# Changing a minibinder against a Streptomyces NUDIX protein

The target is a NUDIX domain-containing protein from an unclassified Streptomyces.

Target sequence: MTSWPRRVGCLWLILDAQGRLLIVEPVHKPGQFQLVGGSAEMDEPPHVAAVREGREEIGLTMVPHTLLCLDYAPANPTRGSTEGYNLVYFHRLQADEAINLNAGTPAGETPELLSYRLLYPEQLDKFCQPYQVRRIRAALAALDDAQERGYLFVGRPVTAA

Starting binder: HHHRDDDDENSPENRGLTEEEKHDKIVLTMLTRLRELIEDGTPDALKQAQQLFNASRNYMQAQDIQNAALIALFDKLAVMLKAAQ

All structures and binding outcomes here are predicted by computer, not measured.

## Step 1

How does R33Y+Q48W compare with the starting binder, the first parent?

It comes out far behind in the prediction. In the parent, Arg33 on helix 1 forms a salt bridge with target Glu25, and Gln48 on helix 2 hydrogen-bonds to the backbone of target Tyr116. The variant cannot be placed reliably, perhaps because aromatic rings reproduce neither interaction.

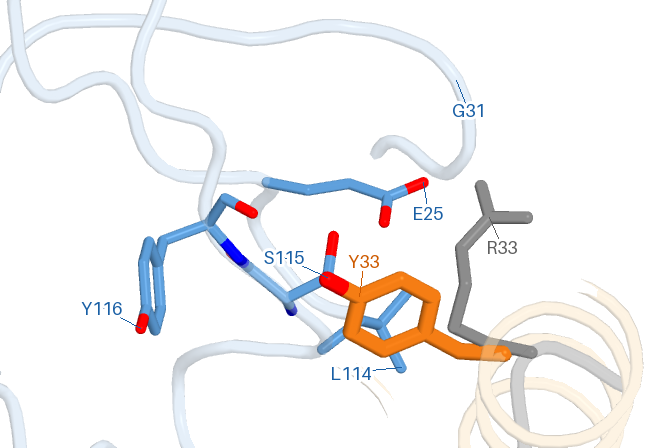
R33Y overlaid on the parent's pose near target Glu25 and Leu114, with the old side chain gray, the new orange and target residues blue. Dashes in these pictures mark polar contacts in a single prediction; the discussion ignores those that don't recur across predictions.

## Step 2

What does R15A+S56A do?

The pair ranks higher and becomes the parent. Neither loop position 15 nor helix 2 position 56 holds a consistent target contact, before or after, so contacts do not explain the gain.

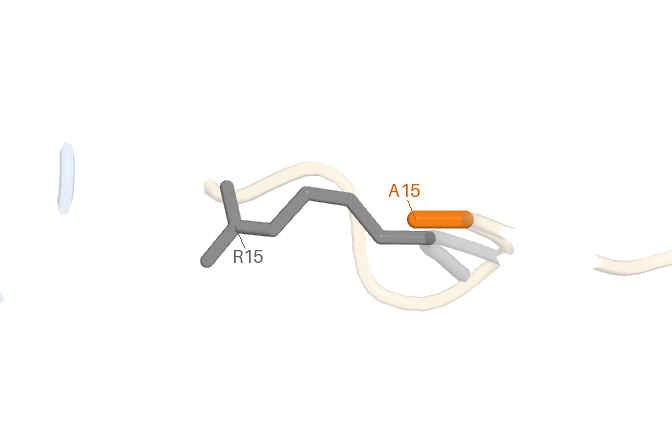
R15A, with no target residue close enough to show.

## Step 3

How does S11A+H23K+D44S fare?

By the score it is superior, and all three changes are kept. Loop position 11 loses a faint contact with target Gly80, position 23 on helix 1 stays off the interface, and Ser44 on helix 2 now grazes target Tyr116. No single change can take the credit.

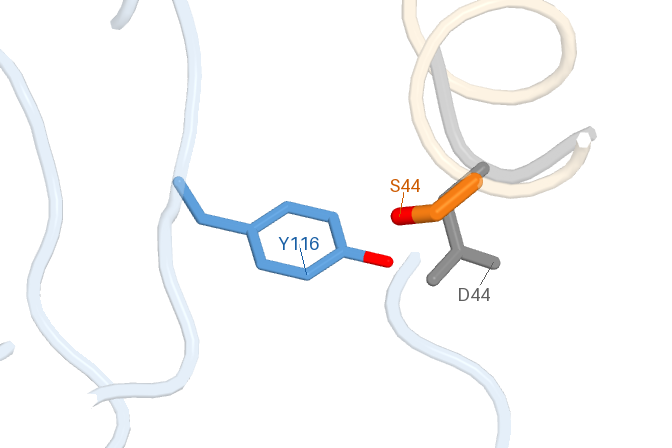
D44S beside target Tyr116.

## Step 4

What follows from E9R+M30I+L52E?

The variant is much less likely to bind, by the model, and has no dependable pose. In the parent, loop residue Glu9 skims target Arg79, Met30 rests on target Pro111 and Leu114, and Leu52 lightly touches target Leu113 and Leu114. A charge beside those leucines could be costly, as could the charge reversal or the branched isoleucine.

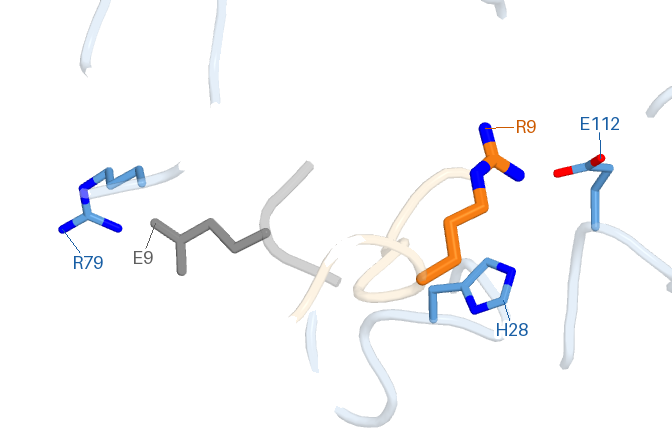
E9R overlaid on the parent's pose near target His28, Arg79 and Glu112.

## Step 5

Where does E9R+Q48H+A55M rank?

It ranks far lower, with its placement uncertain. Histidine may miss Gln48's backbone hydrogen bond, and methionine may crowd the spot where helix 2's Ala55 meets target Pro111. E9R recurs here, so it also remains a suspect.

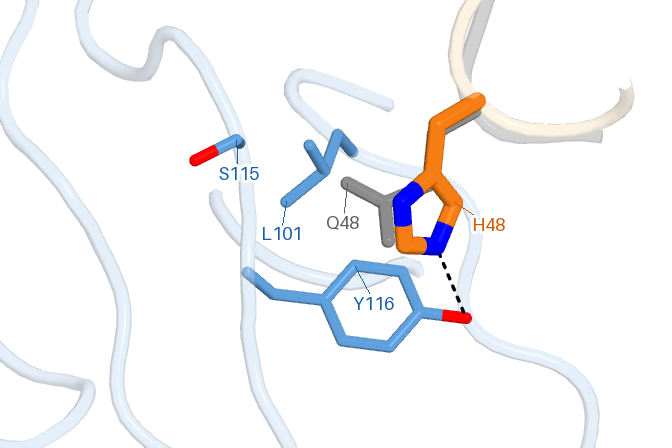
Q48H near target Leu101, Ser115 and Tyr116.

## Step 6

What happens with S44A alone?

The design comes out behind in the prediction, and Ser44 stays. Removing the hydroxyl ends the light contact with target Tyr116. That contact may matter, or serine may help by capping the start of helix 2.

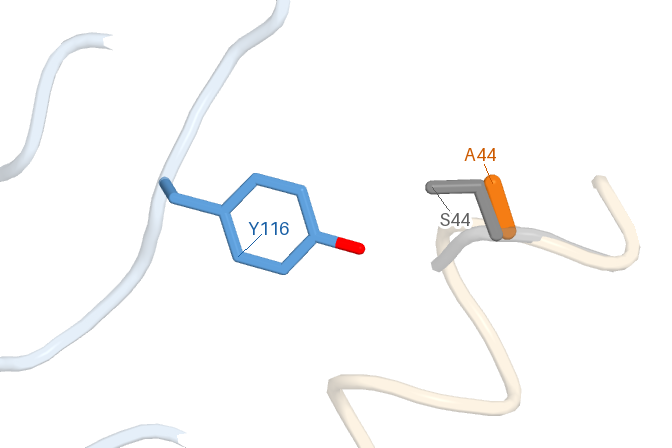
S44A beside target Tyr116.

## Step 7

And M30L alone?

This change is far superior by the score and joins the parent. Met30 lay against target Pro111 and Leu114, whereas Leu30 meets target Val27 and Pro111. Binder Thr29 also reaches that valine and binder Asp5 gains a backbone hydrogen bond to target Arg7, although binder Ala62 leaves target Gly108. Leucine, shorter and less flexible than methionine, probably seats helix 1 better on this nonpolar patch.

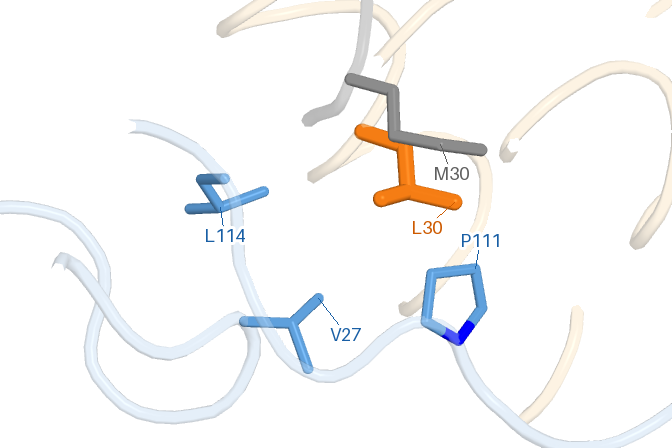
M30L among target Val27, Pro111 and Leu114.

## Step 8

What does H2N+H3R+R4D do in the N-terminal loop?

It ranks about level, so the parent stays. Asn2 settles against target Glu53 and Glu112, while Arg3 hydrogen-bonds to target His28 and Ser39. Asp4 loses Arg4's backbone bonds to that serine, and binder Asp5 and Asp6 lose theirs to target Arg7. Gains and losses may roughly cancel.

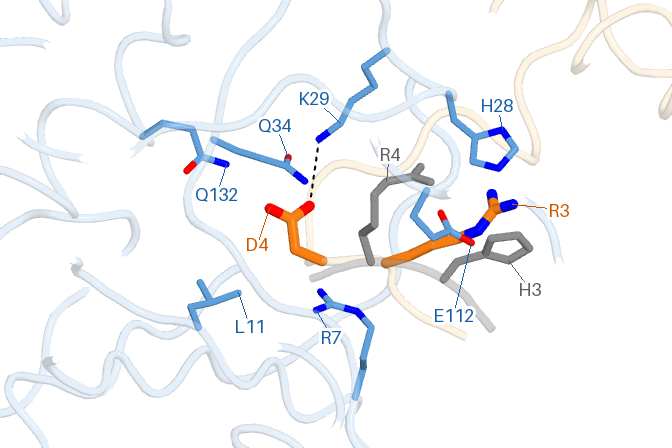
H3R and R4D near target Arg7, His28, Lys29 and Glu112.

## Step 9

How does H3Q+D7Y+Q48R compare?

By the model, binding becomes much less likely. Tyr7 trades Asp7's salt bridge with target Lys29 for contacts including target Pro74 and Tyr131, and Gln3 takes over the backbone bonding to target Ser39 from Arg4. Arg48 only brushes target Tyr116, without the hydrogen bond. Either that loss or the rearranged loop could be responsible.

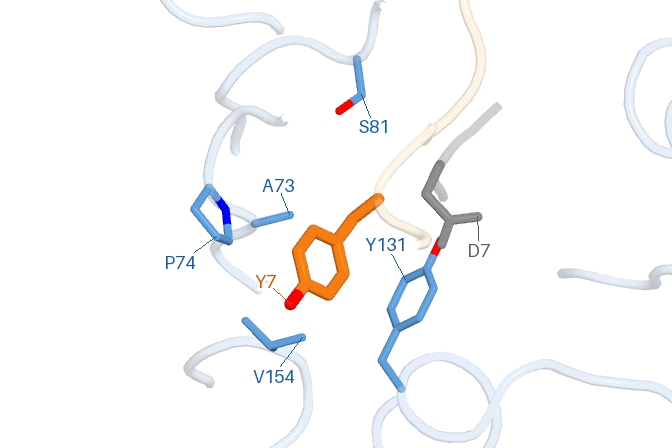
D7Y near target Ala73, Pro74 and Tyr131, with the parent overlaid on the new pose.

## Step 10

What is the effect of Q48Y+Q63P?

The pair is far inferior by the score and yields no trustworthy pose. Both helix 2 glutamines hydrogen-bond to the target's backbone in the parent, Gln48 at Tyr116 and Gln63 at Gly108. Both amides disappear, and proline may also distort the helix.

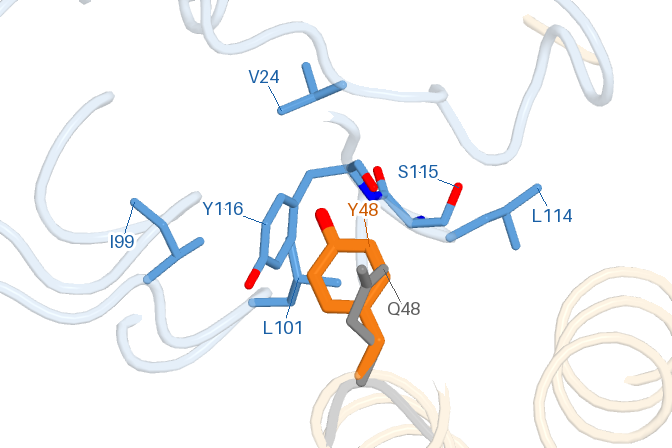
Q48Y overlaid on the parent's pose near target Leu101, Ser115 and Tyr116.

## Step 11

Where does D7I+P12Q land?

It comes out roughly even in the prediction and is not kept. Ile7 exchanges the salt bridge to target Lys29 for nonpolar contact with target Tyr131, while loop position 12 still just skims target Arg79. The bridge therefore seems replaceable.

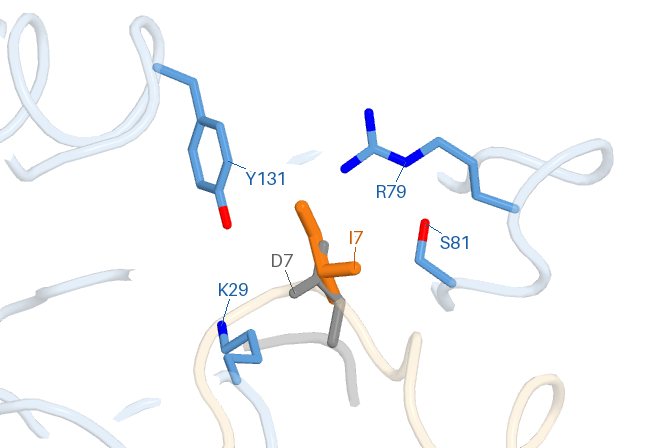
D7I near target Lys29 and Tyr131.

## Step 12

How does D8H+Q63L perform?

It ranks lower than the parent. His8 loses Asp8's contact with target Lys29, and Leu63 has no amide to bond with target Gly108. Binder Asp5 and Asp6 also lose hydrogen bonds to target Gln34 and Asn86. New contacts from binder Asp5 and Tyr59 apparently do not compensate.

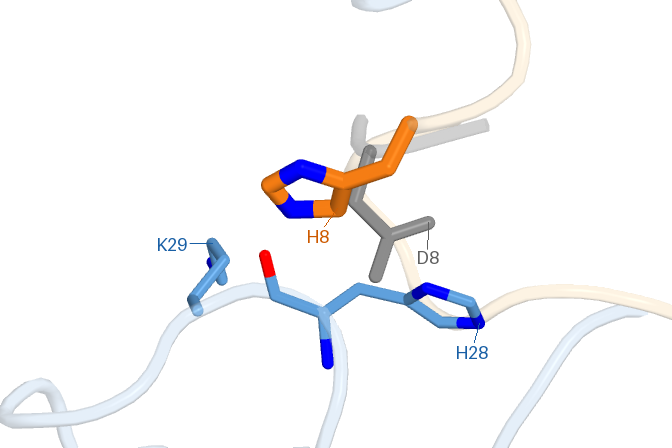
D8H near target His28 and Lys29.

## Step 13

What comes of D5W+R33M+Y59L?

The model finds it much less likely to bind and cannot place it with confidence. Tryptophan removes the carboxylate from a residue bonded to target Gln34, and methionine cannot form a salt bridge with target Glu25. Leucine replaces the helix 2 ring that covers target Glu109, Thr110 and Pro111. Any of these could contribute.

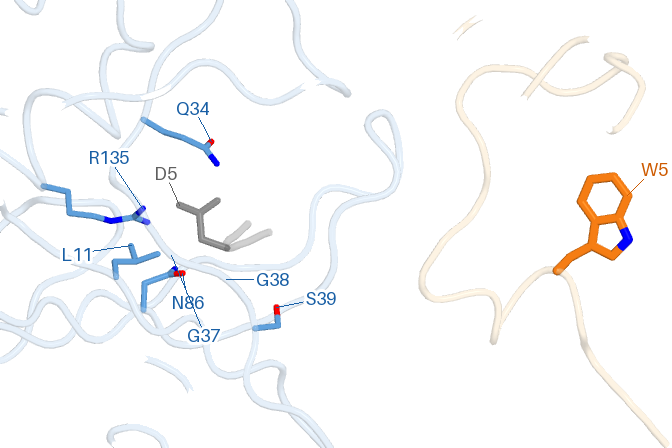
D5W overlaid on the parent's pose near target Leu11, Gln34 and Arg135.

## Step 14

How does H3N+A55L rank?

Far lower. Asn3 gives up His3's contact with target Glu112 for glancing ones elsewhere. Leu55 keeps target Asn102 but loses Pro111, and binder Leu30 parts from target Val27. A larger residue at 55 may push the helices off their seat, which would also fit step 5, though neither step isolates it.

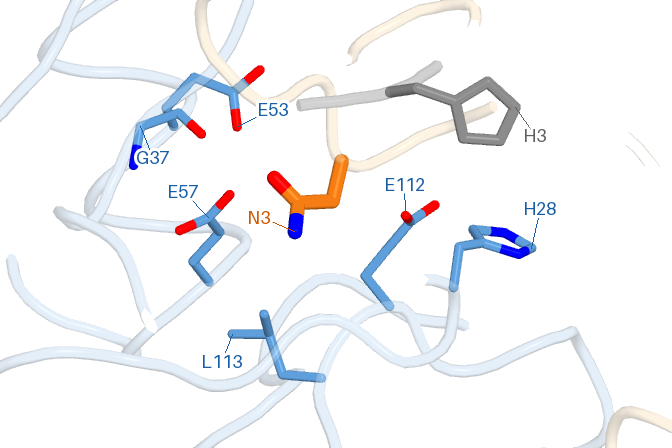
H3N near target Gly37, Glu53, Glu57 and Glu112.

## Step 15

What does D6S+R33H yield?

The result is far inferior by the score. Asp6 hydrogen-bonds to target Asn86, Tyr131 and Gln132 and pairs with target Arg135, but Ser6 retains only the backbone bond to target Arg7. His33 still reaches target Glu25, through a hydrogen bond instead of a salt bridge. Both lost charge pairs plausibly matter.

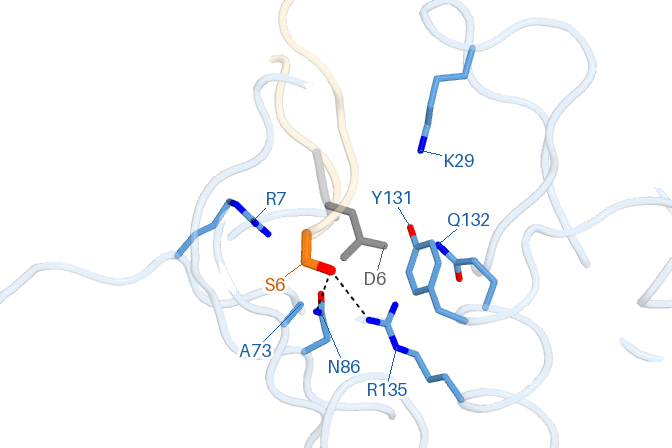
D6S near target Arg7, Asn86, Tyr131, Gln132 and Arg135.

## Step 16

What about R4W+Q51M+Y59S?

It falls far behind in the prediction. Trp4 loses the backbone bonds to target Ser39 and finds no lasting partner. On helix 2, Met51 stays near target Asn100 but cannot make Gln51's hydrogen bonds to the backbone of target Ile99 and Leu101. Little Ser59 hardly reaches the loop that tyrosine covered. The damage may be shared.

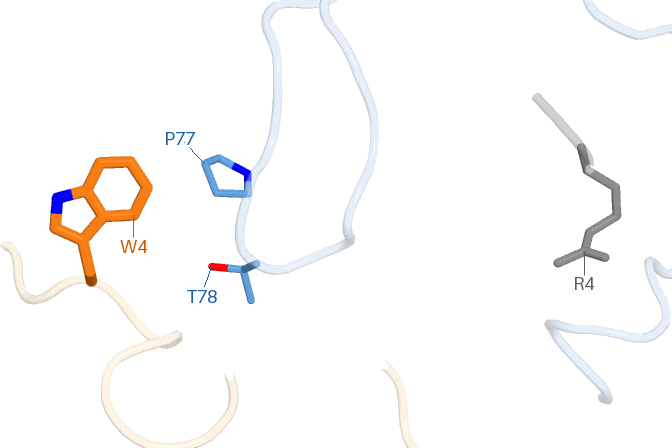
R4W near target Pro77 and Thr78, with the parent overlaid on the new pose.

## Step 17

How does D5E+D6E+Q48L compare?

It is much less likely to bind, by the model. Both glutamates form salt bridges with target Arg135, but the bonds from these positions to target Arg7, Gln34 and Asn86 vanish, suggesting that side-chain length matters as well as charge. Leu48 still lies against target Tyr116 but loses the hydrogen bond.

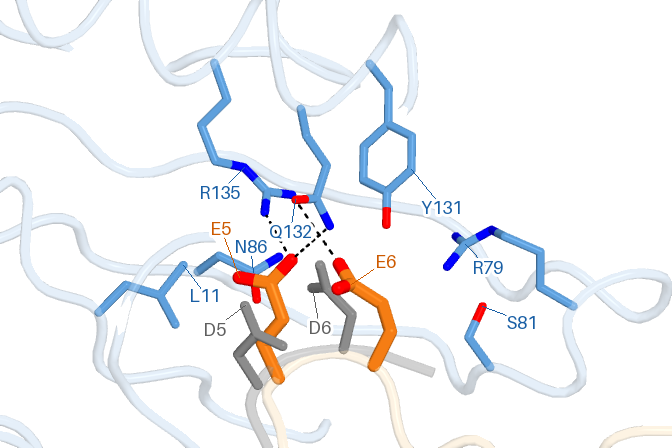
D5E and D6E near target Leu11, Asn86, Tyr131, Gln132 and Arg135.

## What the target wants

The best design is the parent from step 7, carrying S11A+R15A+H23K+M30L+D44S+S56A. It ranks far higher than the start, and its predicted interface is confident.

Final binder: HHHRDDDDENAPENAGLTEEEKKDKIVLTLLTRLRELIEDGTPSALKQAQQLFNAARNYMQAQDIQNAALIALFDKLAVMLKAAQ

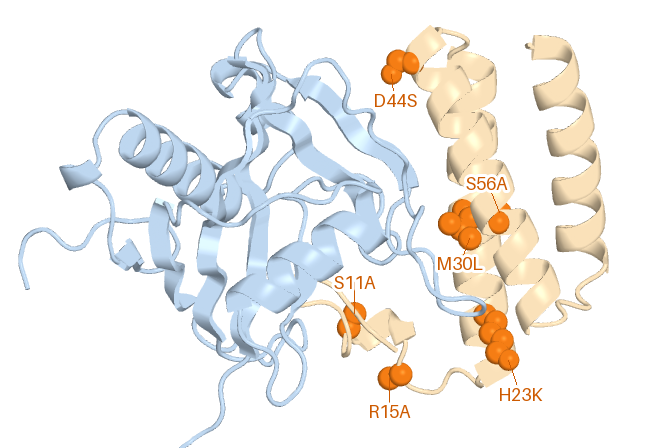
The final complex, with the target pale blue, the binder pale orange and the changed side chains as orange spheres.

On binder helix 1, the predictions favor leucine at 30, against target Val27 and Pro111, and arginine at 33, opposite target Glu25. On helix 2, they favor glutamines at 48, 51 and 63 to bond with the target's backbone, a small alanine at 55, tyrosine over the target loop at 59, and serine rather than alanine at 44. In the binder's N-terminal loop, they favor short aspartates at 5 and 6 within the polar site around target Gln34, Asn86 and Arg135, while position 7 appears more tolerant.

The predictions argue against replacing Gln48 or Arg33, enlarging Ala55, shrinking Tyr59 or altering those two aspartates. Only the preferences at 30 and 44 rest on single changes, and the others are inferred from combinations.